Shaping an antibody to an acidic surface of 8-oxo-dGTP diphosphatase

A surface rich in carboxylates is hard to bind, because charged groups that lose their water need new partners. This site on a Bacillaceae 8-oxo-dGTP diphosphatase poses that problem, mixing glutamates and aspartates with a few basic and nonpolar side chains and exposed strand backbone. The binder is an antibody Fv. All structures and outcomes here are computed predictions, and no binding has been measured.

Target sequence: MKKVAAAIIKDRDQLLIAKRHANDPLAGKWEFPGGKLEPGETPEECLVREIREELRIEIEIGSFYDDTVYGSKDQAIHLLFYWAEVMNGEVKPVVHDDVKWITIKELTRFDFAPADIPIVKRLEREYI

Starting design: VH: QITLKESGPTLVKPTQTLTLTCTFSGFSLSLGGRRVSWIRQPPGKALEWLASINYYGYNTNNPSLKSRLTVTKDTSKNQVVLTMTNMDPVDTATYYCARPEFFGFFFRSMAVWGQGTLVTVSS VL: DIQMTQSPSSLSTSVGDRVTITCRASQGISNNLAWYQQKPGKAPKLLIYAASRLQSGVASRFSGSGSGTDFTFTISSLQPEDVATYFCQQKIRGVFTFGQGTKLEIK

A model of the two together, with the target as the first chain:
Amino acid sequence: MKKVAAAIIKDRDQLLIAKRHANDPLAGKWEFPGGKLEPGETPEECLVREIREELRIEIEIGSFYDDTVYGSKDQAIHLLFYWAEVMNGEVKPVVHDDVKWITIKELTRFDFAPADIPIVKRLEREYI
Amino acid sequence: QITLKESGPTLVKPTQTLTLTCTFSGFSLSLGGRRVSWIRQPPGKALEWLASINYYGYNTNNPSLKSRLTVTKDTSKNQVVLTMTNMDPVDTATYYCARPEFFGFFFRSMAVWGQGTLVTVSS
Amino acid sequence: DIQMTQSPSSLSTSVGDRVTITCRASQGISNNLAWYQQKPGKAPKLLIYAASRLQSGVASRFSGSGSGTDFTFTISSLQPEDVATYFCQQKIRGVFTFGQGTKLEIK
């Protein structure tokens, strides 16, 4: 089963969400940014690499938050969500159509990719 | 139980390089949210953060001192090493290592500190 | 670069009194503010994190409040063992800055 890491990136009291590219099957959906693990890579190493590539910022990875399995059978992915904090840089979306810094209370305003929804629901239960 | 302890010389001459070791137990740097920070305090004065290091080698340094500081780790020994070049009498201070905590949405600050080691810089 | 300004620099008061210490940040830091107690010859002890959250094992007479740039630390009823220097501390994007401290003494 493929492993994907995603970062719940915070700066002060806000979280970073990113809008899927227009040519993506999930165009217009929002997500917590991340990517697929490379062979031998930890989720934390994956997130530092992917966020640097996609958003041009340096992050520090915090604690593991939650995981979920999305999809079925041979197409299922295991998503691993980590807290993270911006350490340096200003967000520059390389692959996403848009990015937003939002408060947790604003999560209800955005249409998230299906794979992220279980985590978004947990955030709402714990912090709203 | 989490502990940290500073070790190294207590007297250094001006222009020499200071090397301090933080030996810790009860945690590993290999998991997310764990860092070791170095902080100093001149006698009777404010605390000054020097640097932090995590498992992945991402270091943050006090910008005013970054040219003088190197922080390295040896995860097999549970040690973090501070090197500070070109010591001057104004660098006389108690040097601490501490563990900042980055668990969850809230930054938890530095709950665990070493006892500190006084380093005197004098001819 | 974020600077922390603490007030007062020293304070002398009586057992049982309410003590208030303030800290101002040069920029907004949301709730990323901690308070420490330091006794002579000892390492700092964390009392309050995230501006208002009491650290485990810390007495309930200690409290913190504020957000943004202005923060307050309170001891509701001063005890003899509270003689110490108190520091605020901010952390934004991995950079830590401490206030200059408040020396608290008993008359």

H: and L: mark the binder's heavy and light chains, and residues without a prefix belong to the target. Numbering is sequential along each chain. Each mutant is made from, and compared with, the best design so far, called the reference.

At the start, H:G33 and H:G104 use their backbones to hydrogen bond with I61 and S63, while H:F105 rests against a patch that includes W83, I104 and Y127. Salt bridges join H:R35 to E60, L:K91 to E85, and L:R93 to D11 and E90.

Per the model, binding after H:Y58A + L:K91H moves downward relative to the reference. In CDR-H2, alanine gives up the tyrosine's packing against E58. In CDR-L3, the shorter, mostly neutral histidine only grazes E85. The lost salt bridge is a plausible cause, although the replacements are not tested separately.

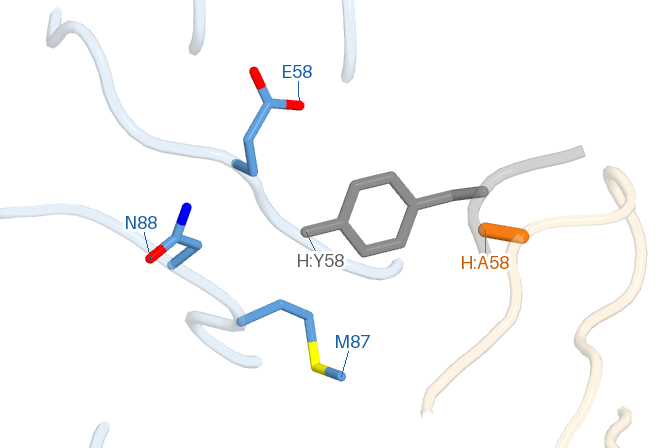
H:Y58A beside E58, M87 and N88, with the old side chain gray, the new one orange and target residues blue. In every panel, a dashed line is a polar contact in that particular model; the text goes by what most predictions agree on, which may be fewer bonds.

The mutant bearing H:G104F + L:S30Y + L:R93A is predicted to engage the target far less tightly than the reference does. The model cannot place it reliably, so only the old contacts offer clues. Alanine cannot reproduce the salt bridges of L:R93, and aromatic rings may crowd the places where H:G104 meets S63 and L:S30 meets D13.

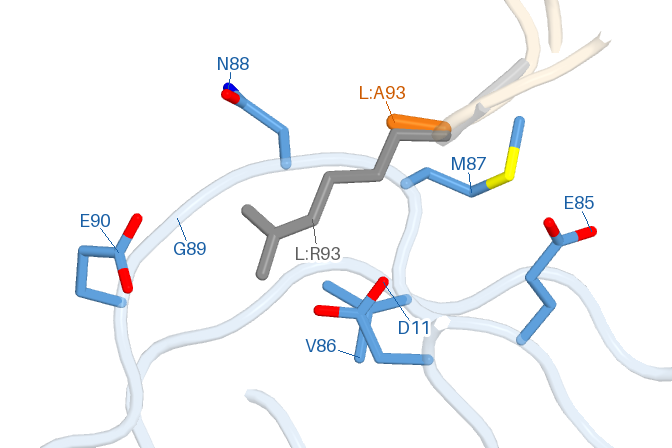
L:R93A laid onto the reference pose, with D11 and E85 through E90.

Carrying H:Y58H + H:T60W, the modelled complex appears far less stable than the reference. Both new CDR-H2 rings lie against M87, which the threonine only brushed. Position H:58 leaves E58, and H:R35 loses its packing on E60, suggesting that bulk near M87 displaces neighbouring contacts.

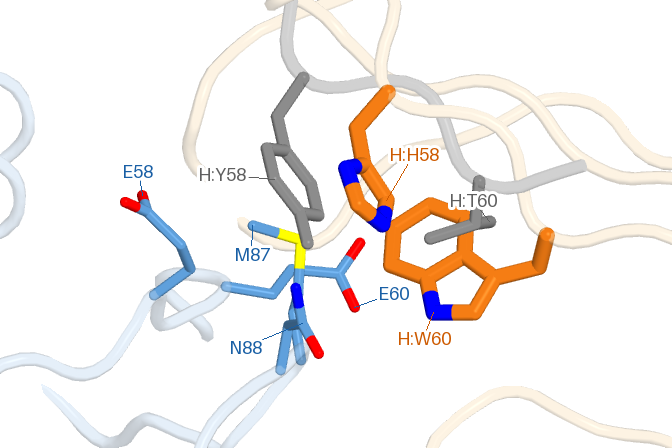
H:Y58H + H:T60W with E58, E60, M87 and N88.

Predicted binding after H:R35G + H:F107E falls below that of the reference. Glycine in CDR-H1 surrenders both the packing and the salt bridge with E60. In CDR-H3, a ring at the fringe of K10 becomes a carboxylate near E85, where repulsion is likely. H:Y56 gains a hydrogen bond to the I59 backbone, apparently too little to compensate.

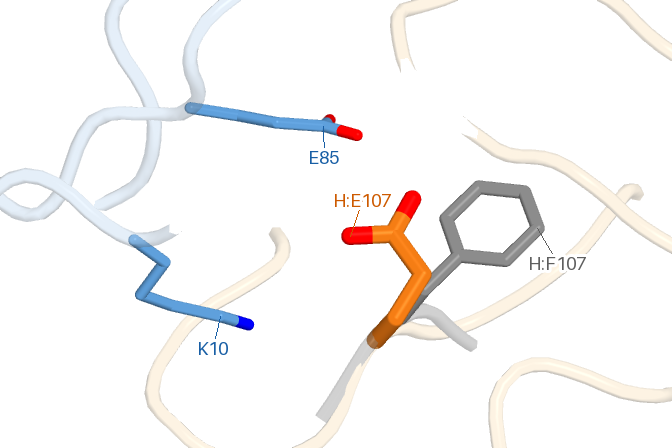
H:F107E with K10 and E85.

With H:Y58L + L:R93Q, the binder is expected to hold the target far less tightly than the reference does. Leucine contacts M87 in place of E58. Glutamine still touches V86 and hydrogen bonds to D11, but a neutral amide forms no salt bridges. L:G28 also loses its backbone hydrogen bond to R12, while H:N54 and H:T60 gain packing on E60 and M87. Polarity alone may be a poor substitute for charge at L:93.

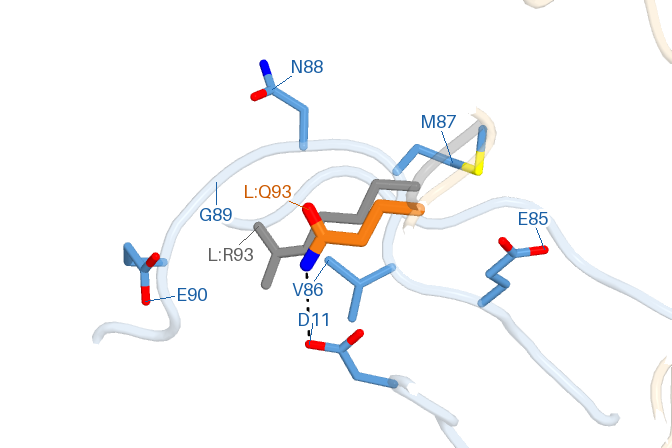
L:R93Q with D11 and E85 through E90.

The computed complex carrying L:N32I + L:G94A appears less stable than the reference. Marginal contacts become packing, with isoleucine against R12 and alanine against M87, yet the hydrogen bond from L:G28 to R12 disappears. The added nonpolar bulk may disturb the fit of the light chain against this target loop.

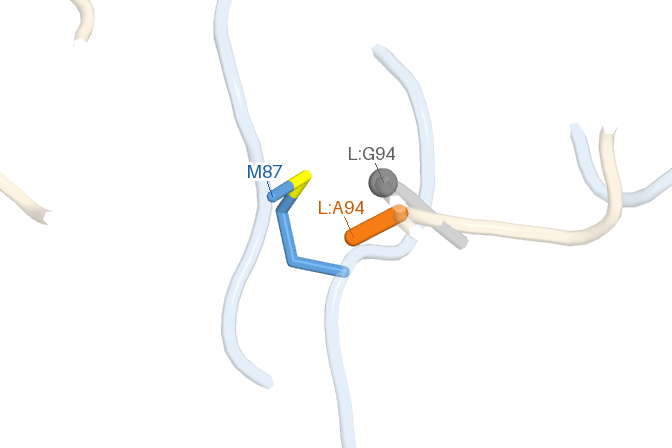
L:G94A with M87.

Per the model, binding after H:Y58I + L:S30G stays about level with the reference, which is retained. Isoleucine makes no lasting contact where tyrosine met E58, and glycine scarcely reaches D13. Unless their effects cancel, neither original side chain is essential, which shifts suspicion toward the replacements that accompanied the earlier changes at H:58.

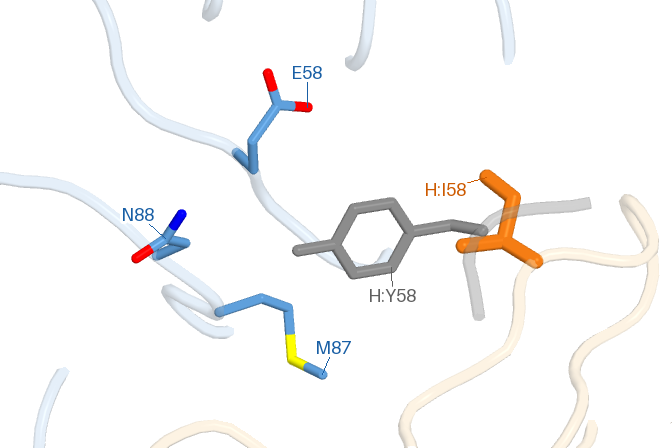
H:Y58I with E58, M87 and N88.

The mutant bearing H:G33N + L:I92N is predicted to engage the target less tightly than the reference does. H:N33 lies against G62 but lacks the glycine's main-chain hydrogen bond with I61, while L:N92 trades packing on R12 for a hydrogen bond. Glycine's flexibility may help CDR-H1 meet the strand, and an exposed hydrogen bond, competing with water, may be worth less than the packing it replaces.

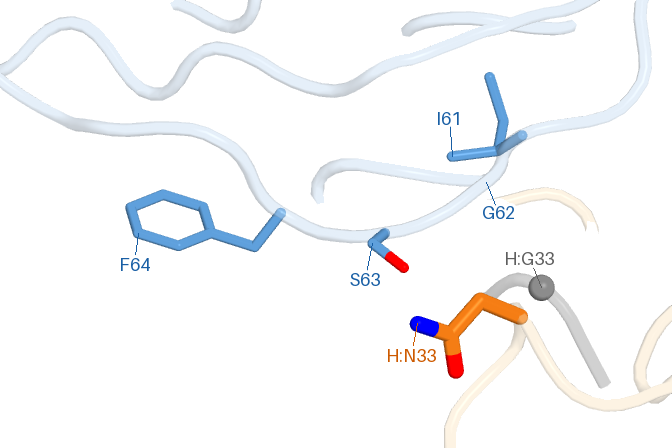
H:G33N with I61, G62, S63 and F64.

Carrying L:R93Y + L:G94L, the complex appears far less stable than the reference in the model, which finds no dependable binding arrangement. Tyrosine lacks the charge that paired with D11 and E90, and leucine adds bulk where glycine skimmed M87. Either could unseat CDR-L3.

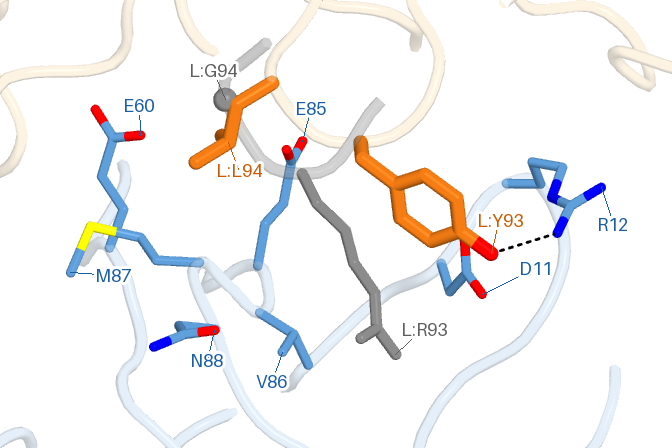
L:R93Y + L:G94L with D11, R12, E60 and E85 through N88.

Computed binding after H:R35V + H:N59T + L:S30A moves upward, and this mutant becomes the reference, with all three replacements carried forward. Valine keeps the packing on E60 without the salt bridge, so that charge pair seems dispensable. Alanine in CDR-L1 contacts R12 as well as D13, whereas H:59 has no lasting contact before or after. H:Y56 gains a hydrogen bond to the I59 backbone, and H:F102 pairs its main chain with that of S63. A closer fit along the strand may explain the gain, but no single replacement can be credited.

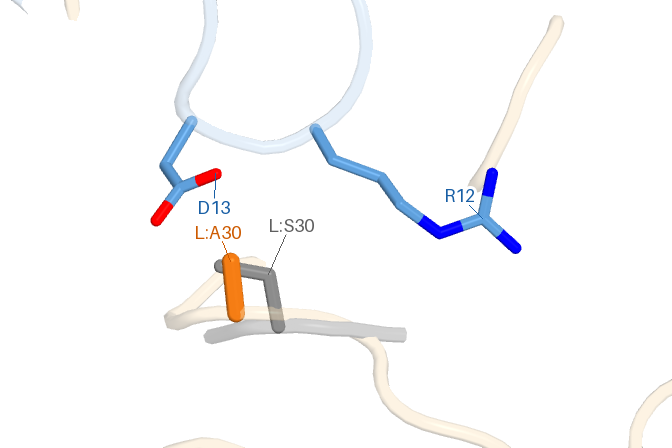
L:S30A with R12 and D13.

With H:G32Y + H:F102D + L:A30Y, the binder is expected to hold the target far less tightly than the new reference does, and its placement is uncertain. Aspartate removes a ring that lay against G62, A84 and E85 and brings negative charge toward an acidic surface. The tyrosines may be too large for the positions beside I61 and beside R12 and D13.

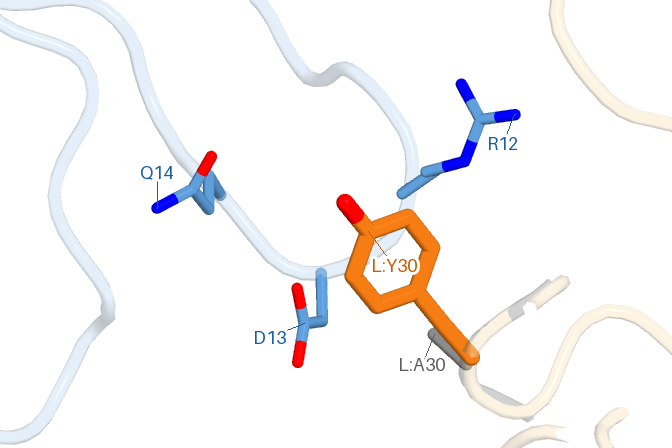
L:A30Y laid onto the reference pose, with R12, D13 and Q14.

The modelled complex carrying H:N54F + H:F106S + L:G28N appears less stable than the reference. H:F54 covers E60 and M87 where asparagine hardly reached E60, serine loses faint contacts with K10 and Y127, and L:N28 keeps the backbone bond to R12. H:T60 gains packing on M87 and L:Q27 a hydrogen bond to R12, but H:G33 loses its main-chain bond with I61. That loss may outweigh the additions.

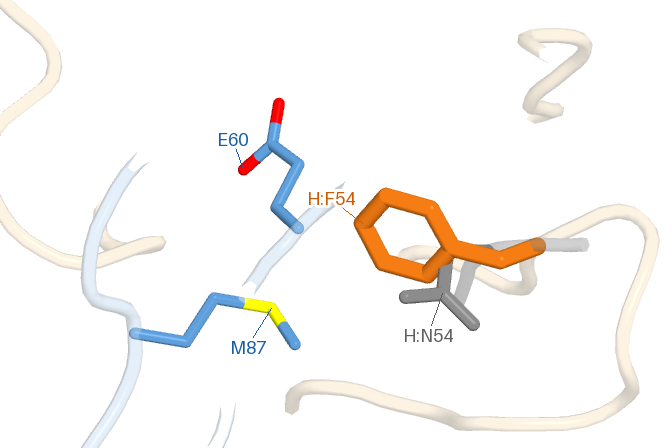
H:N54F with E60 and M87.

Per the model, binding after H:T60A + L:N32D drops far below that of the reference. Locally the changes look favorable: alanine settles against M87, and a hydrogen bond to K10 becomes a salt bridge. However, H:F102 and H:G104 lose their backbone bonds to S63. A shift of CDR-H3 may contribute, though the contacts do not fully explain so large a drop.

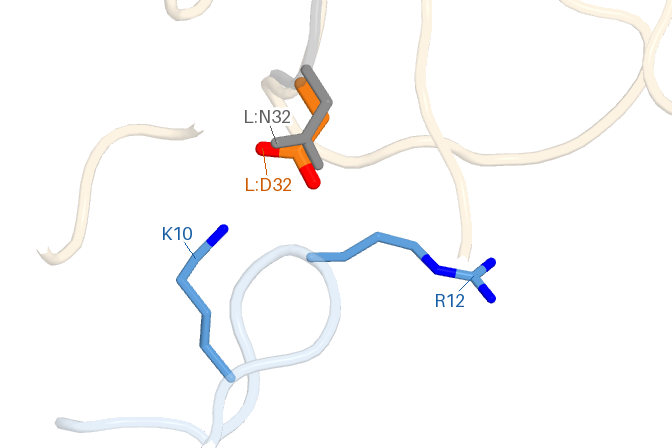
L:N32D with K10 and R12.

The mutant bearing H:V35R + H:F107E + L:R93I is predicted to engage the target far less tightly than the reference does, and yields no trustworthy structure of the complex. Arginine beside E60 was tolerated in the starting design, so the other replacements are likelier causes. Isoleucine cannot pair with D11 and E90, and glutamate may again approach E85.

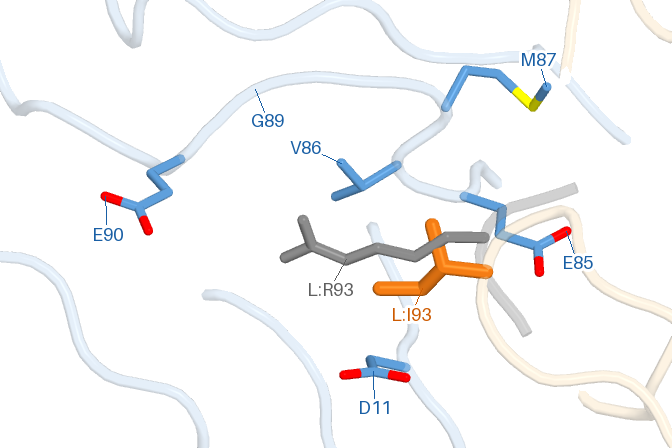
L:R93I with D11, E85, V86, M87, G89 and E90.

Carrying H:N54Y + H:Y58D, the computed complex appears far less stable than the reference, and its geometry is unresolved. Aspartate replaces a ring that lay on E58 and M87, probably setting like charges together, while tyrosine may crowd E60. A position that tolerates isoleucine need not tolerate an acid.

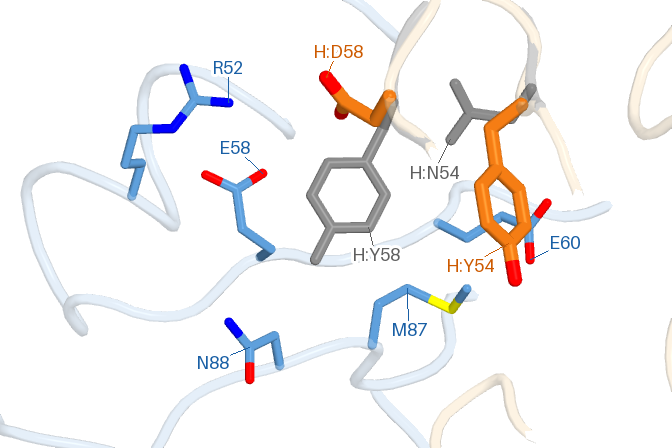
H:N54Y + H:Y58D laid onto the reference pose, with R52, E58, E60, M87 and N88.

Predicted binding after H:R108K + L:V95R moves upward relative to the reference, and both replacements are kept. Neither position holds a lasting target contact before or after, so the effect is presumably indirect, through loop shape or added positive charge near an acidic surface. CDR-H3 rearranges its contacts: H:F103 gains packing on E60, I61 and G62, while H:F102 and H:G104 release S63. The backbone of H:F103 now bonds to S63, so the strand remains paired.

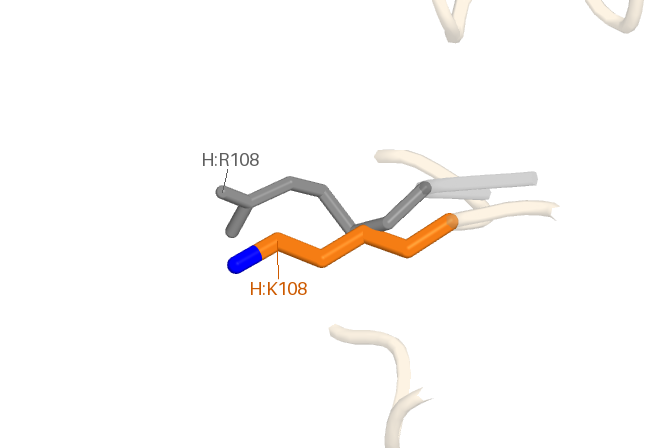
H:R108K, with no target residue close enough to be drawn.

This mutant is the best design overall and is predicted to bind far better than the start. It carries H:R35V + H:N59T + H:R108K + L:S30A + L:V95R, and the model is confident of its interface.

Final design: VH: QITLKESGPTLVKPTQTLTLTCTFSGFSLSLGGRVVSWIRQPPGKALEWLASINYYGYTTNNPSLKSRLTVTKDTSKNQVVLTMTNMDPVDTATYYCARPEFFGFFFKSMAVWGQGTLVTVSS VL: DIQMTQSPSSLSTSVGDRVTITCRASQGIANNLAWYQQKPGKAPKLLIYAASRLQSGVASRFSGSGSGTDFTFTISSLQPEDVATYFCQQKIRGRFTFGQGTKLEIK

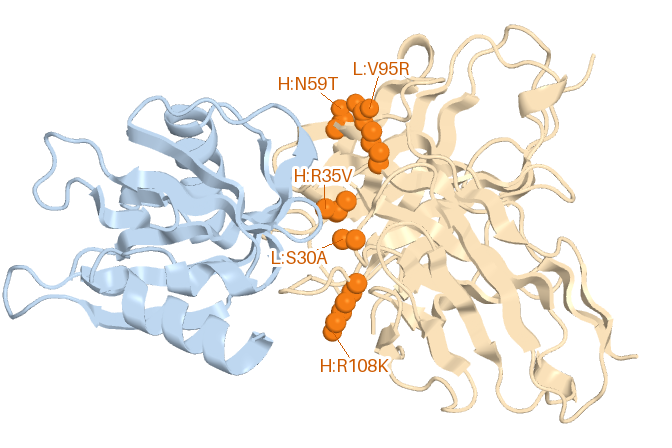
The whole final complex, with the target pale blue, the binder pale orange and side chains that differ from the start as orange spheres.

The predictions favor a binder that places positive charge precisely. Arginine at L:93 bridges D11 and E90, lies against V86 and M87 and bonds to the G89 backbone. Every mutant lacking it fares far worse, although each also carries other replacements. Lysine at L:91 pairs with E60 and E85, while valine suffices at H:35. Aromatic residues in CDR-H3 supply broad packing, with H:F103 along the strand from E60 to S63 and H:F105 against W83, I104 and Y127, as the loop's backbone bonds to S63 and K10.

The predictions also favor small residues where the loops approach closely, such as glycine at H:33, H:104 and L:94 and alanine at L:30. With the caution that all replacements come in groups, they argue against acids at H:58, H:102, H:107 and L:32, against large rings at H:54, H:60 and L:30, and against gaining side-chain contacts at the cost of leaving the target's backbone unpaired.